# Substitutions in a minibinder against UPF0102 protein AMJ77_05700

The target was UPF0102 protein AMJ77_05700, from Chloroflexota.

Target sequence: MKPGRRDLGAFGERVAAAHLEAKGYRIRARNFRCREGEIDIVAEDGDSLVFVEVRTRRGDAFGSPAESVTEAKERRLLTVARAYLQQHNDVPPNQRIDVVAVKLSRGRLLVVEHIEGAIADRELD

Starting binder sequence: MEELIKLAKEYVKKKGYDEAVIKPDEDEEDGVYYLLIVKDKTAIVLIGESLKELEEVIKELMKE

In silico complex, binder last:
């Protein structure tokens, strides 16, 4: 039985984590939550701490190359990222927010696109 | 496993990808694997419930 097959979001998150690890990232946390929201993945890429928003879709249509993120969502991600930084002192000196887009096609083929710095991080400085 | 690695390397080379990585699914008990074909900021990920299944999927993909 495959009870998690219909939970597209959780599945996409596992795929995104696998993709990041394949690229040499080190996963620090998954599903970090605070009162204001959630970040799907927190990872290290060399001397950068990377906060990752995972977006998962079905079907033939893939979103724009730079997956649109609303202003409200951008603000919430920044707020959650700041909360993480307040709780963790030993982090890499640089920070960024990435989007990983995962598209499910033909039932078991996934296309992954990793958009580095997809959200401008002026307020994390 | 040797046949899957051979097919994956062949596909990577034929299509100009960077590398192939095979990983078990950490959250699924027994028998679920990912084959990640990575290029730069993208990847194609194949999912199989056995290594043999992944071999079949990559063979079909090579026909395209």
């Amino acid at each position: 039985m495959k009870p998690g097959r219909r939970d597209l979001g959780a599945f996409g998150e596992r795929v995104a984590a696998a993709h990041l690890e394949a690229k040499g990232y080190r996963i620090r946390a998954r599903n970090f939550r605070c009162r204001e929201g959630e970040i799907d993945i927190v990872a290290e890429d060399g001397d950068s701490l990377v906060f990752v928003e995972v977006r998962t879709r079905r079907g033939d249509a893939f979103g724009s190359p730079a997956e649109s993120v609303t202003e409200a969502k951008e603000r919430r991600l920044l707020t959650v990222a700041r909360a993480y930084l307040q709780q963790h002192n030993d982090v890499p000196p640089n920070q960024r927010i990435d989007v990983v887009a995962v598209k499910l096609s033909r039932g078991r083929l996934l296309v992954v696109e990793h958009i580095e710095g997809a959200i401008a991080d002026r307020e994390l400085d | 496993m040797e046949e899957l690695i051979k097919l994956a390397k062949e596909y990577v080379k034929k299509k100009g990808y960077d590398e192939a990585v095979i990983k078990p699914d950490e959250d699924e008990e027994d028998g679920v694997y990912y084959l990640l074909i990575v290029k730069d900021k993208t990847a194609i990920v194949l999912i199989g419930e056995s290594l043999k299944e992944l071999e079949e999927v990559i063979k079909e993909l090579m026909k395209e």

Nothing was measured experimentally; the structures and binding effects are all computational predictions.

## 1. Y34→F

One would expect the Y34→F variant to bind the target about as tightly as the starting design. On the binder's second strand, Y34 lay against F11, V15 and A18 of a target helix, and phenylalanine covered the same residues. That suggests the ring did the work on this nonpolar patch and the hydroxyl mattered little. The starting design remained the incumbent.

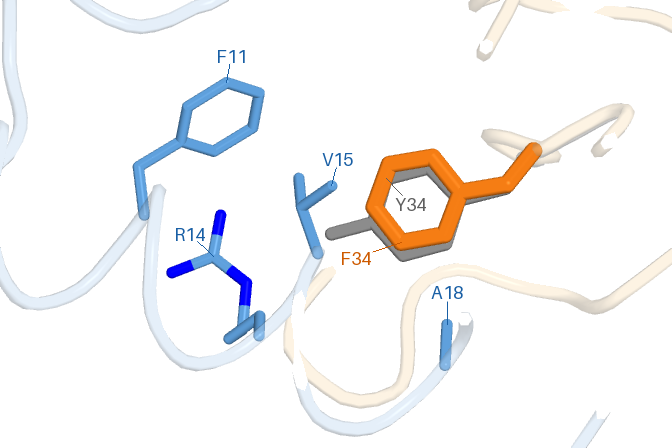
Y34→F beside target F11, R14, V15 and A18, with the old side chain in gray, the new one in orange and the target's residues in blue. Dashes in these pictures mark polar contacts in a single prediction; the text follows the consensus of the predictions, so the two can differ.

## 2. V38→I

The V38→I variant probably bound more strongly than the incumbent, according to the prediction. Either side chain at this second-strand position only grazed target A22 and K23, so the local contacts do not explain the gain.

Elsewhere, binder D27 formed a salt bridge with target R30, and binder K41 and L61 settled against target E116 and L109, respectively. Binder L36 lost its packing with target A18, as did binder V45 with target L110. The extra methylene may have adjusted how the whole sheet sat. V38→I was carried forward.

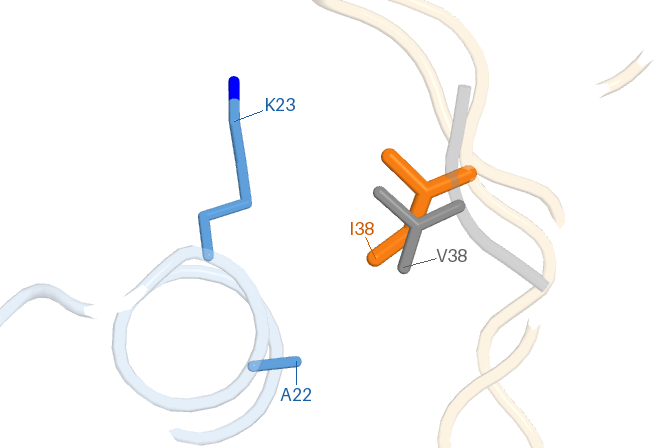
V38→I, shown with target A22 and K23.

## 3. K41→R

With K41→R swapped in, the binder was predicted to end up binding much like the incumbent. This loop residue made a main-chain hydrogen bond to the backbone of target H114, which arginine preserved. Its packing against target E116 disappeared, while binder D27 came to rest against target R14. With the charge and backbone pairing conserved, the exchange apparently mattered little, and K41 stayed.

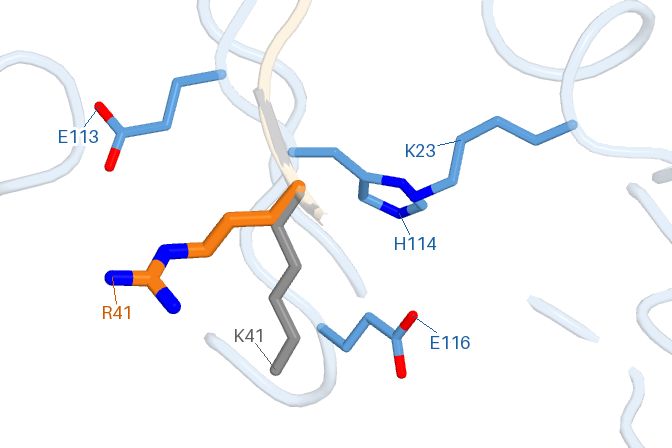
K41→R among target K23, E113, H114 and E116.

## 4. E19→P/I38→T

Bearing E19→P/I38→T, the binder bound the target with essentially unchanged predicted strength. E19, on the first strand, had only brushed target A22, and proline made no lasting contact. T38 exchanged isoleucine's glancing approach to target A22 and K23 for a hydrogen bond to target H19.

The binder's acidic loop also rearranged: D27 met target F11, while E29 packed against target R14 and D30 paired with its charge. Binder D25 lost its salt bridge to that arginine, and binder K23 lost its packing against target A18 and E21. Gains and losses may have cancelled. Neither substitution was kept.

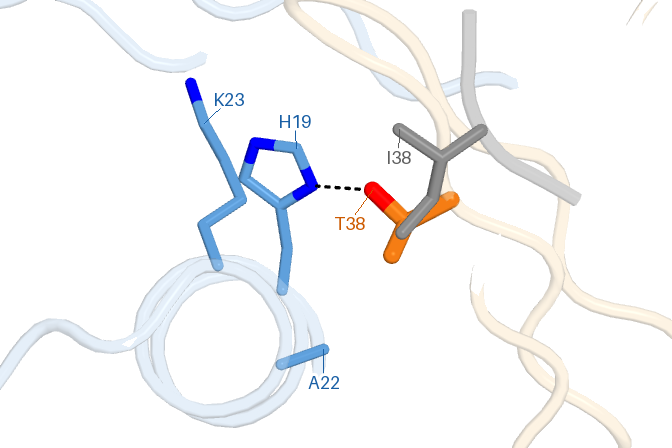
I38→T, shown with target H19, A22 and K23.

## 5. I47→V

One would expect the I47→V variant, compared with the incumbent, to bind the target more tightly. On the third strand, I47 had leaned on target F11 and L110 while its main chain hydrogen-bonded to that of target R108. Valine kept the hydrogen bond but gave up the packing, so no new contact accounts for the improvement. Perhaps the smaller side chain, still β-branched and well suited to a strand, let the backbones pair more comfortably. This variant became the incumbent.

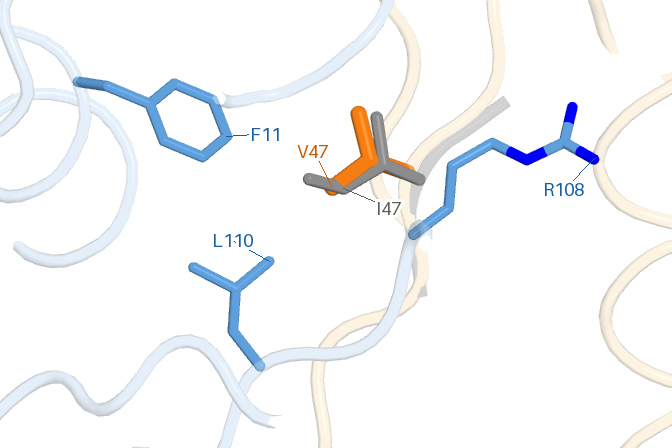
I47→V beside target F11, R108 and L110.

## 6. Y34→E/L46→Y

The Y34→E/L46→Y variant was predicted to bind far less strongly. In the incumbent, Y34 covered target V15 and A18, and L46 on the third strand lay against target L109. The variant could not be placed reliably on the target, leaving no new contacts to interpret.

Burying a carboxylate on a nonpolar helix face would be costly, and tyrosine might not fit where leucine had. Either could have been responsible, and both were discarded.

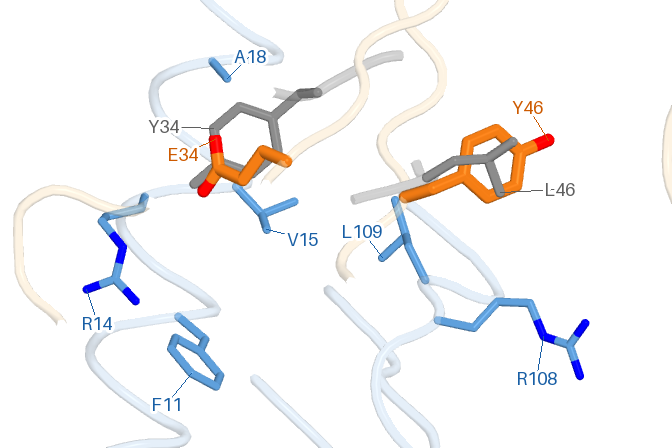
Y34→E/L46→Y with target F11, R14, V15, A18, R108 and L109.

## 7. Y34→F/L36→I

Swapping in Y34→F/L36→I gave what was computed to be a stronger binder. The incumbent's Y34 reached only target V15 and A18, whereas F34 also engaged F11. Farther along the second strand, I36 occupied leucine's place against target A18, H19 and A22. Binder D25 and D27 gained packing against target R14, and a backbone hydrogen bond from binder D40 to target K23 was lost.

It is tempting to credit the strand-favoring isoleucine, since Y34→F alone had been neutral. That comparison, however, predated I38 and V47, and tyrosine then still reached target F11. The gain therefore belongs to the pair, and both were carried forward.

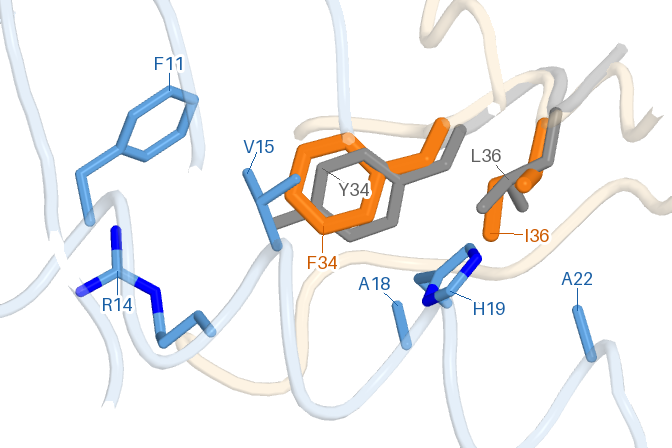
Y34→F/L36→I beside target F11, R14, V15, A18, H19 and A22.

## 8. K41→Q/V47→I

Bearing K41→Q/V47→I, the binder was predicted to hold the target less strongly. Q41 kept the backbone bond to target H114, added hydrogen bonds to target K23 and E116, and packed against the latter. I47 retained valine's contacts with target F11 and R108 and added L110. Meanwhile, binder E26 came close to target E21, a potentially repulsive pairing.

Added contacts need not mean a better interface, particularly when polar groups must give up water to make them. The result agreed with the earlier preference for valine at 47, although glutamine's share cannot be separated out. The incumbent stood.

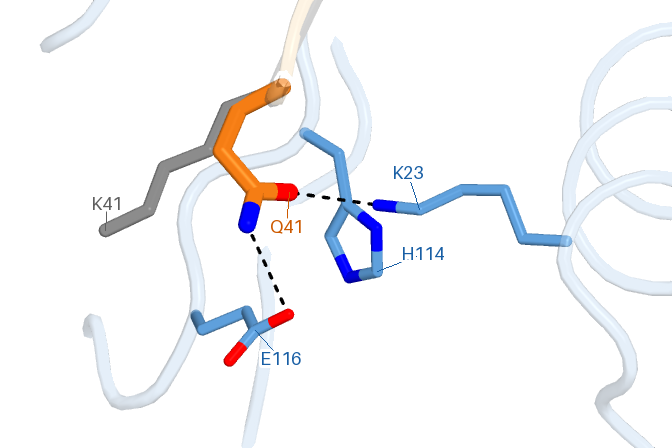
K41→Q, shown with target K23, H114 and E116.

## 9. I36→W

One would expect the I36→W variant to bind far more weakly than the incumbent. I36 had fitted against target A18, H19 and A22, and with tryptophan no trustworthy bound arrangement emerged. Alanines let a neighboring sheet approach a helix closely. That spacing accommodated leucine or isoleucine but probably left too little room for a rigid indole. I36 was retained.

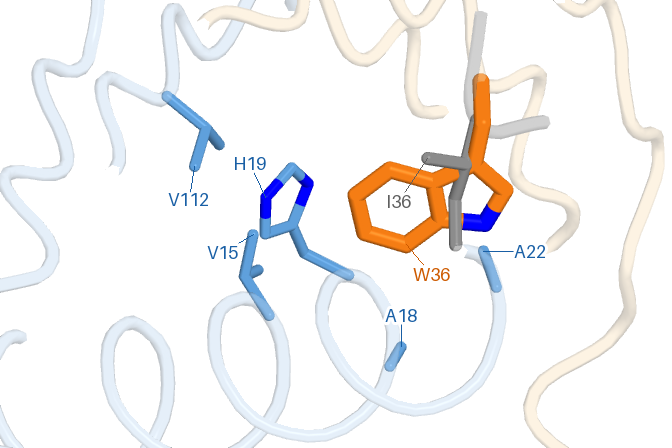
I36→W among target V15, A18, H19, A22 and V112.

## 10. D30→G

The D30→G variant probably bound about as strongly as the incumbent, going by the calculation. Neither residue at this loop position kept up a contact with the target. Nearby, binder D27 gained a salt bridge to target R14, without evident benefit. The loop seemed to tolerate both the lost charge and the added flexibility, and the substitution was not adopted.

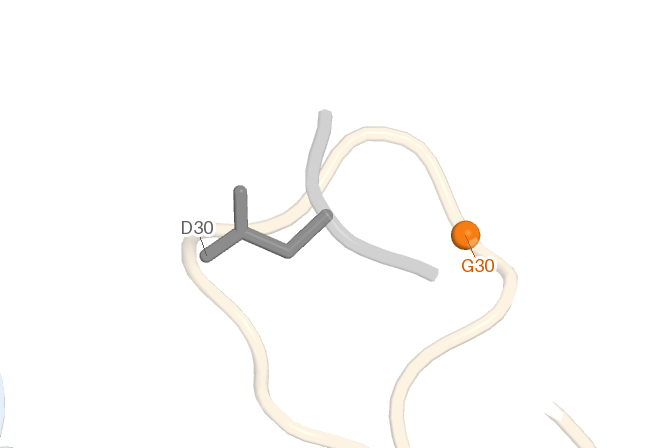
D30→G, with the old binder superposed on the new pose and no target residue near enough to draw.

## 11. S50→T

With S50→T swapped in, predicted binding ended up much like the incumbent's. The position lay in a loop beyond the third strand, where neither serine nor threonine engaged the target persistently. A conservative exchange there presumably had little to act on. S50 stayed.

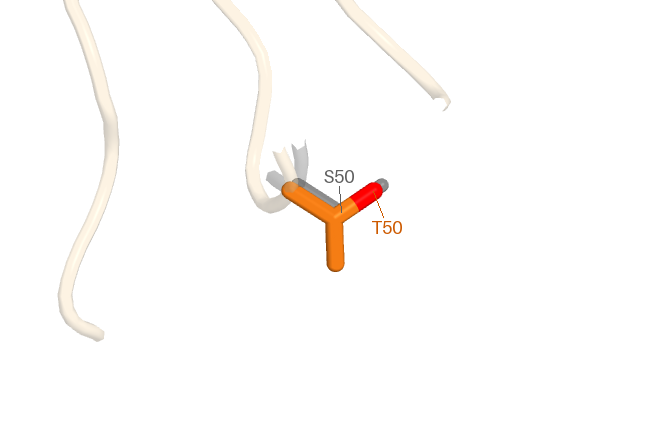
S50→T, with no target residue close enough to be shown.

## 12. V21→L/I38→M

Carrying V21→L/I38→M, the binder bound less strongly in the prediction. V21 on the first strand had rested on target A22, and I38 by now packed against both A22 and K23 of the target. L21 merely skimmed A22, while M38 kept A22 but lost K23.

Both substitutions replaced a β-branched residue with a more flexible one, which may have loosened the fit around this end of the target helix. Their separate effects are unknown, and neither was kept.

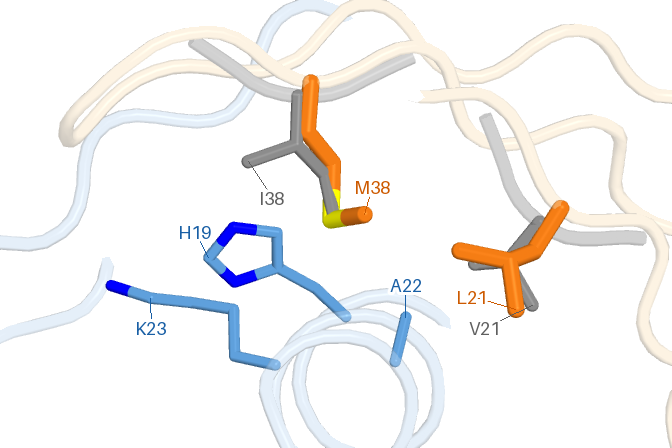
V21→L/I38→M beside target H19, A22 and K23.

## 13. F34→W

One would expect the F34→W variant to bind the target much more weakly than the incumbent. Tryptophan still covered target V15 and A18, but lay against R14 in place of F11. On the neighboring strand, binder K23 lost its packing with target A18 and E21, and binder D25 lost its packing with target R14.

The larger ring seems to have crowded the first strand away from the helix. Being aromatic was apparently insufficient at a site that had accepted the single rings of tyrosine and phenylalanine. F34 remained.

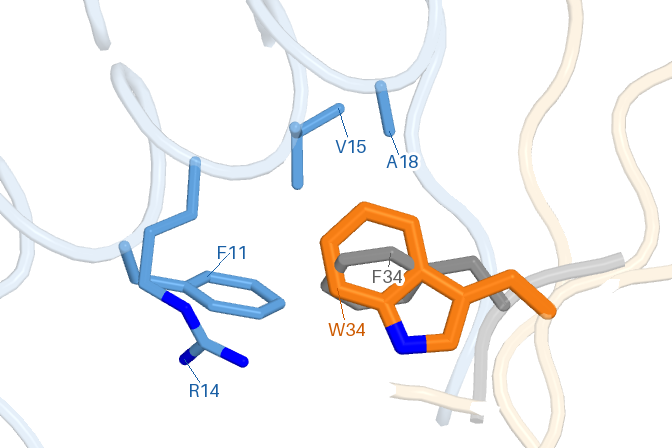
F34→W, shown with target F11, R14, V15 and A18.

## 14. L46→Q/V57→W

The L46→Q/V57→W variant was modelled as binding less strongly. L46 had packed against target L109, whereas glutamine made only fleeting contact with R108 and L109. On the binder's second helix, position 57 moved from target R108 to L109 on becoming tryptophan. Binder V47 lost its backbone hydrogen bond to target R108, and binder I36 lost contact with target H19.

The indole may have intruded where leucine had been and disturbed the end of the strand pairing, although the polar glutamine could also have been to blame. The incumbent was unchanged.

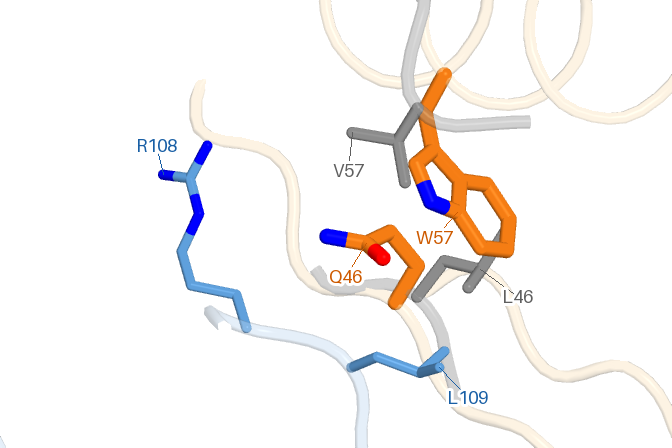
L46→Q/V57→W beside target R108 and L109.

## 15. I36→R/A43→M

Swapping in I36→R/A43→M left a far weaker binder by prediction. I36 had sat against target A18, H19 and A22, while A43 on the third strand paired its backbone with that of target V112. No dependable complex was obtained for the variant.

Arginine would bring length and charge into a close, largely nonpolar site where tryptophan had also fared badly. Methionine might equally have crowded the strand junction, so the cause remains unresolved. Both were dropped.

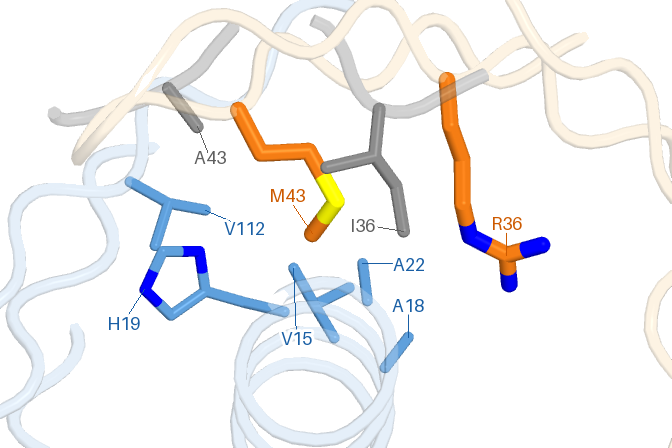
I36→R/A43→M with target V15, A18, H19, A22 and V112.

## 16. K23→I/P24→Y

Bearing K23→I/P24→Y, the binder was predicted to bind the target more strongly. Binder K23, on the first strand, had packed against target A18 and E21 and formed a salt bridge with the glutamate. Isoleucine gave up E21 and covered target A18 and A22. Position 24 had no sustained target contact as either proline or tyrosine. Binder D25 traded packing against target R14 for a backbone hydrogen bond to it, and binder D27 gained a salt bridge to the same arginine.

Nonpolar cover for the alanines may have been worth more than the lysine's ion pair. Replacing proline also restored a backbone NH, which could have made the strand more regular. Neither substitution was tested alone, and both were kept.

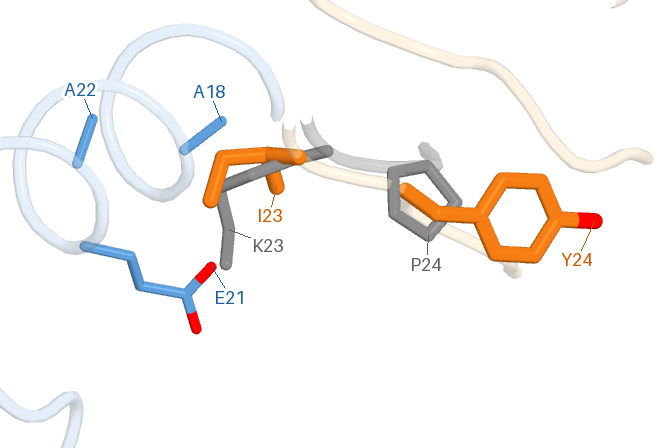
K23→I/P24→Y beside target A18, E21 and A22.

## The final design

The best design was variant 16, which combined K23→I/P24→Y/Y34→F/L36→I/V38→I/I47→V. It was predicted to bind far better than the starting design, and its interface was modelled with confidence.

Final binder sequence: MEELIKLAKEYVKKKGYDEAVIIYDEDEEDGVYFLIIIKDKTAIVLVGESLKELEEVIKELMKE

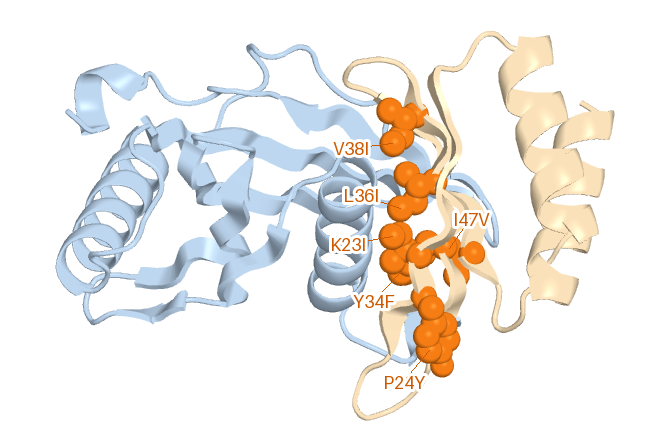
The final complex, with the target in pale blue, the binder in pale orange and the side chains that differ from the start as orange spheres.

## What this target wants from a binder

The predictions favored a sheet of compact hydrophobic side chains laid across target F11, V15, A18, H19 and A22. On the binder, that meant a single aromatic ring at 34 and the β-branched residues V21, I23, I36 and I38.

They also favored backbone pairing along the target's strand, with binder K41, A43, V45 and V47 meeting target H114, V112, L110 and R108, respectively. Valine was preferred to isoleucine at 47, even though it touched less of the target. Alongside this pairing, the best design kept nonpolar L46 against target L109 and V57 against target R108.

Acidic residues lined the rim: binder D25, D27 and D30 paired with target R14, binder D27 and E29 with target R6, and binder E53 with target R108. Their individual worth is less certain, since salt bridges to R14 came and went with little predicted effect.

The clearest thing to avoid was tryptophan at binder position 34 or 36. Charge at those positions, L21 with M38, and Q46 with W57 were also disfavored, though each was seen only in a double substitution. Conservative changes in the binder's loops made little predicted difference.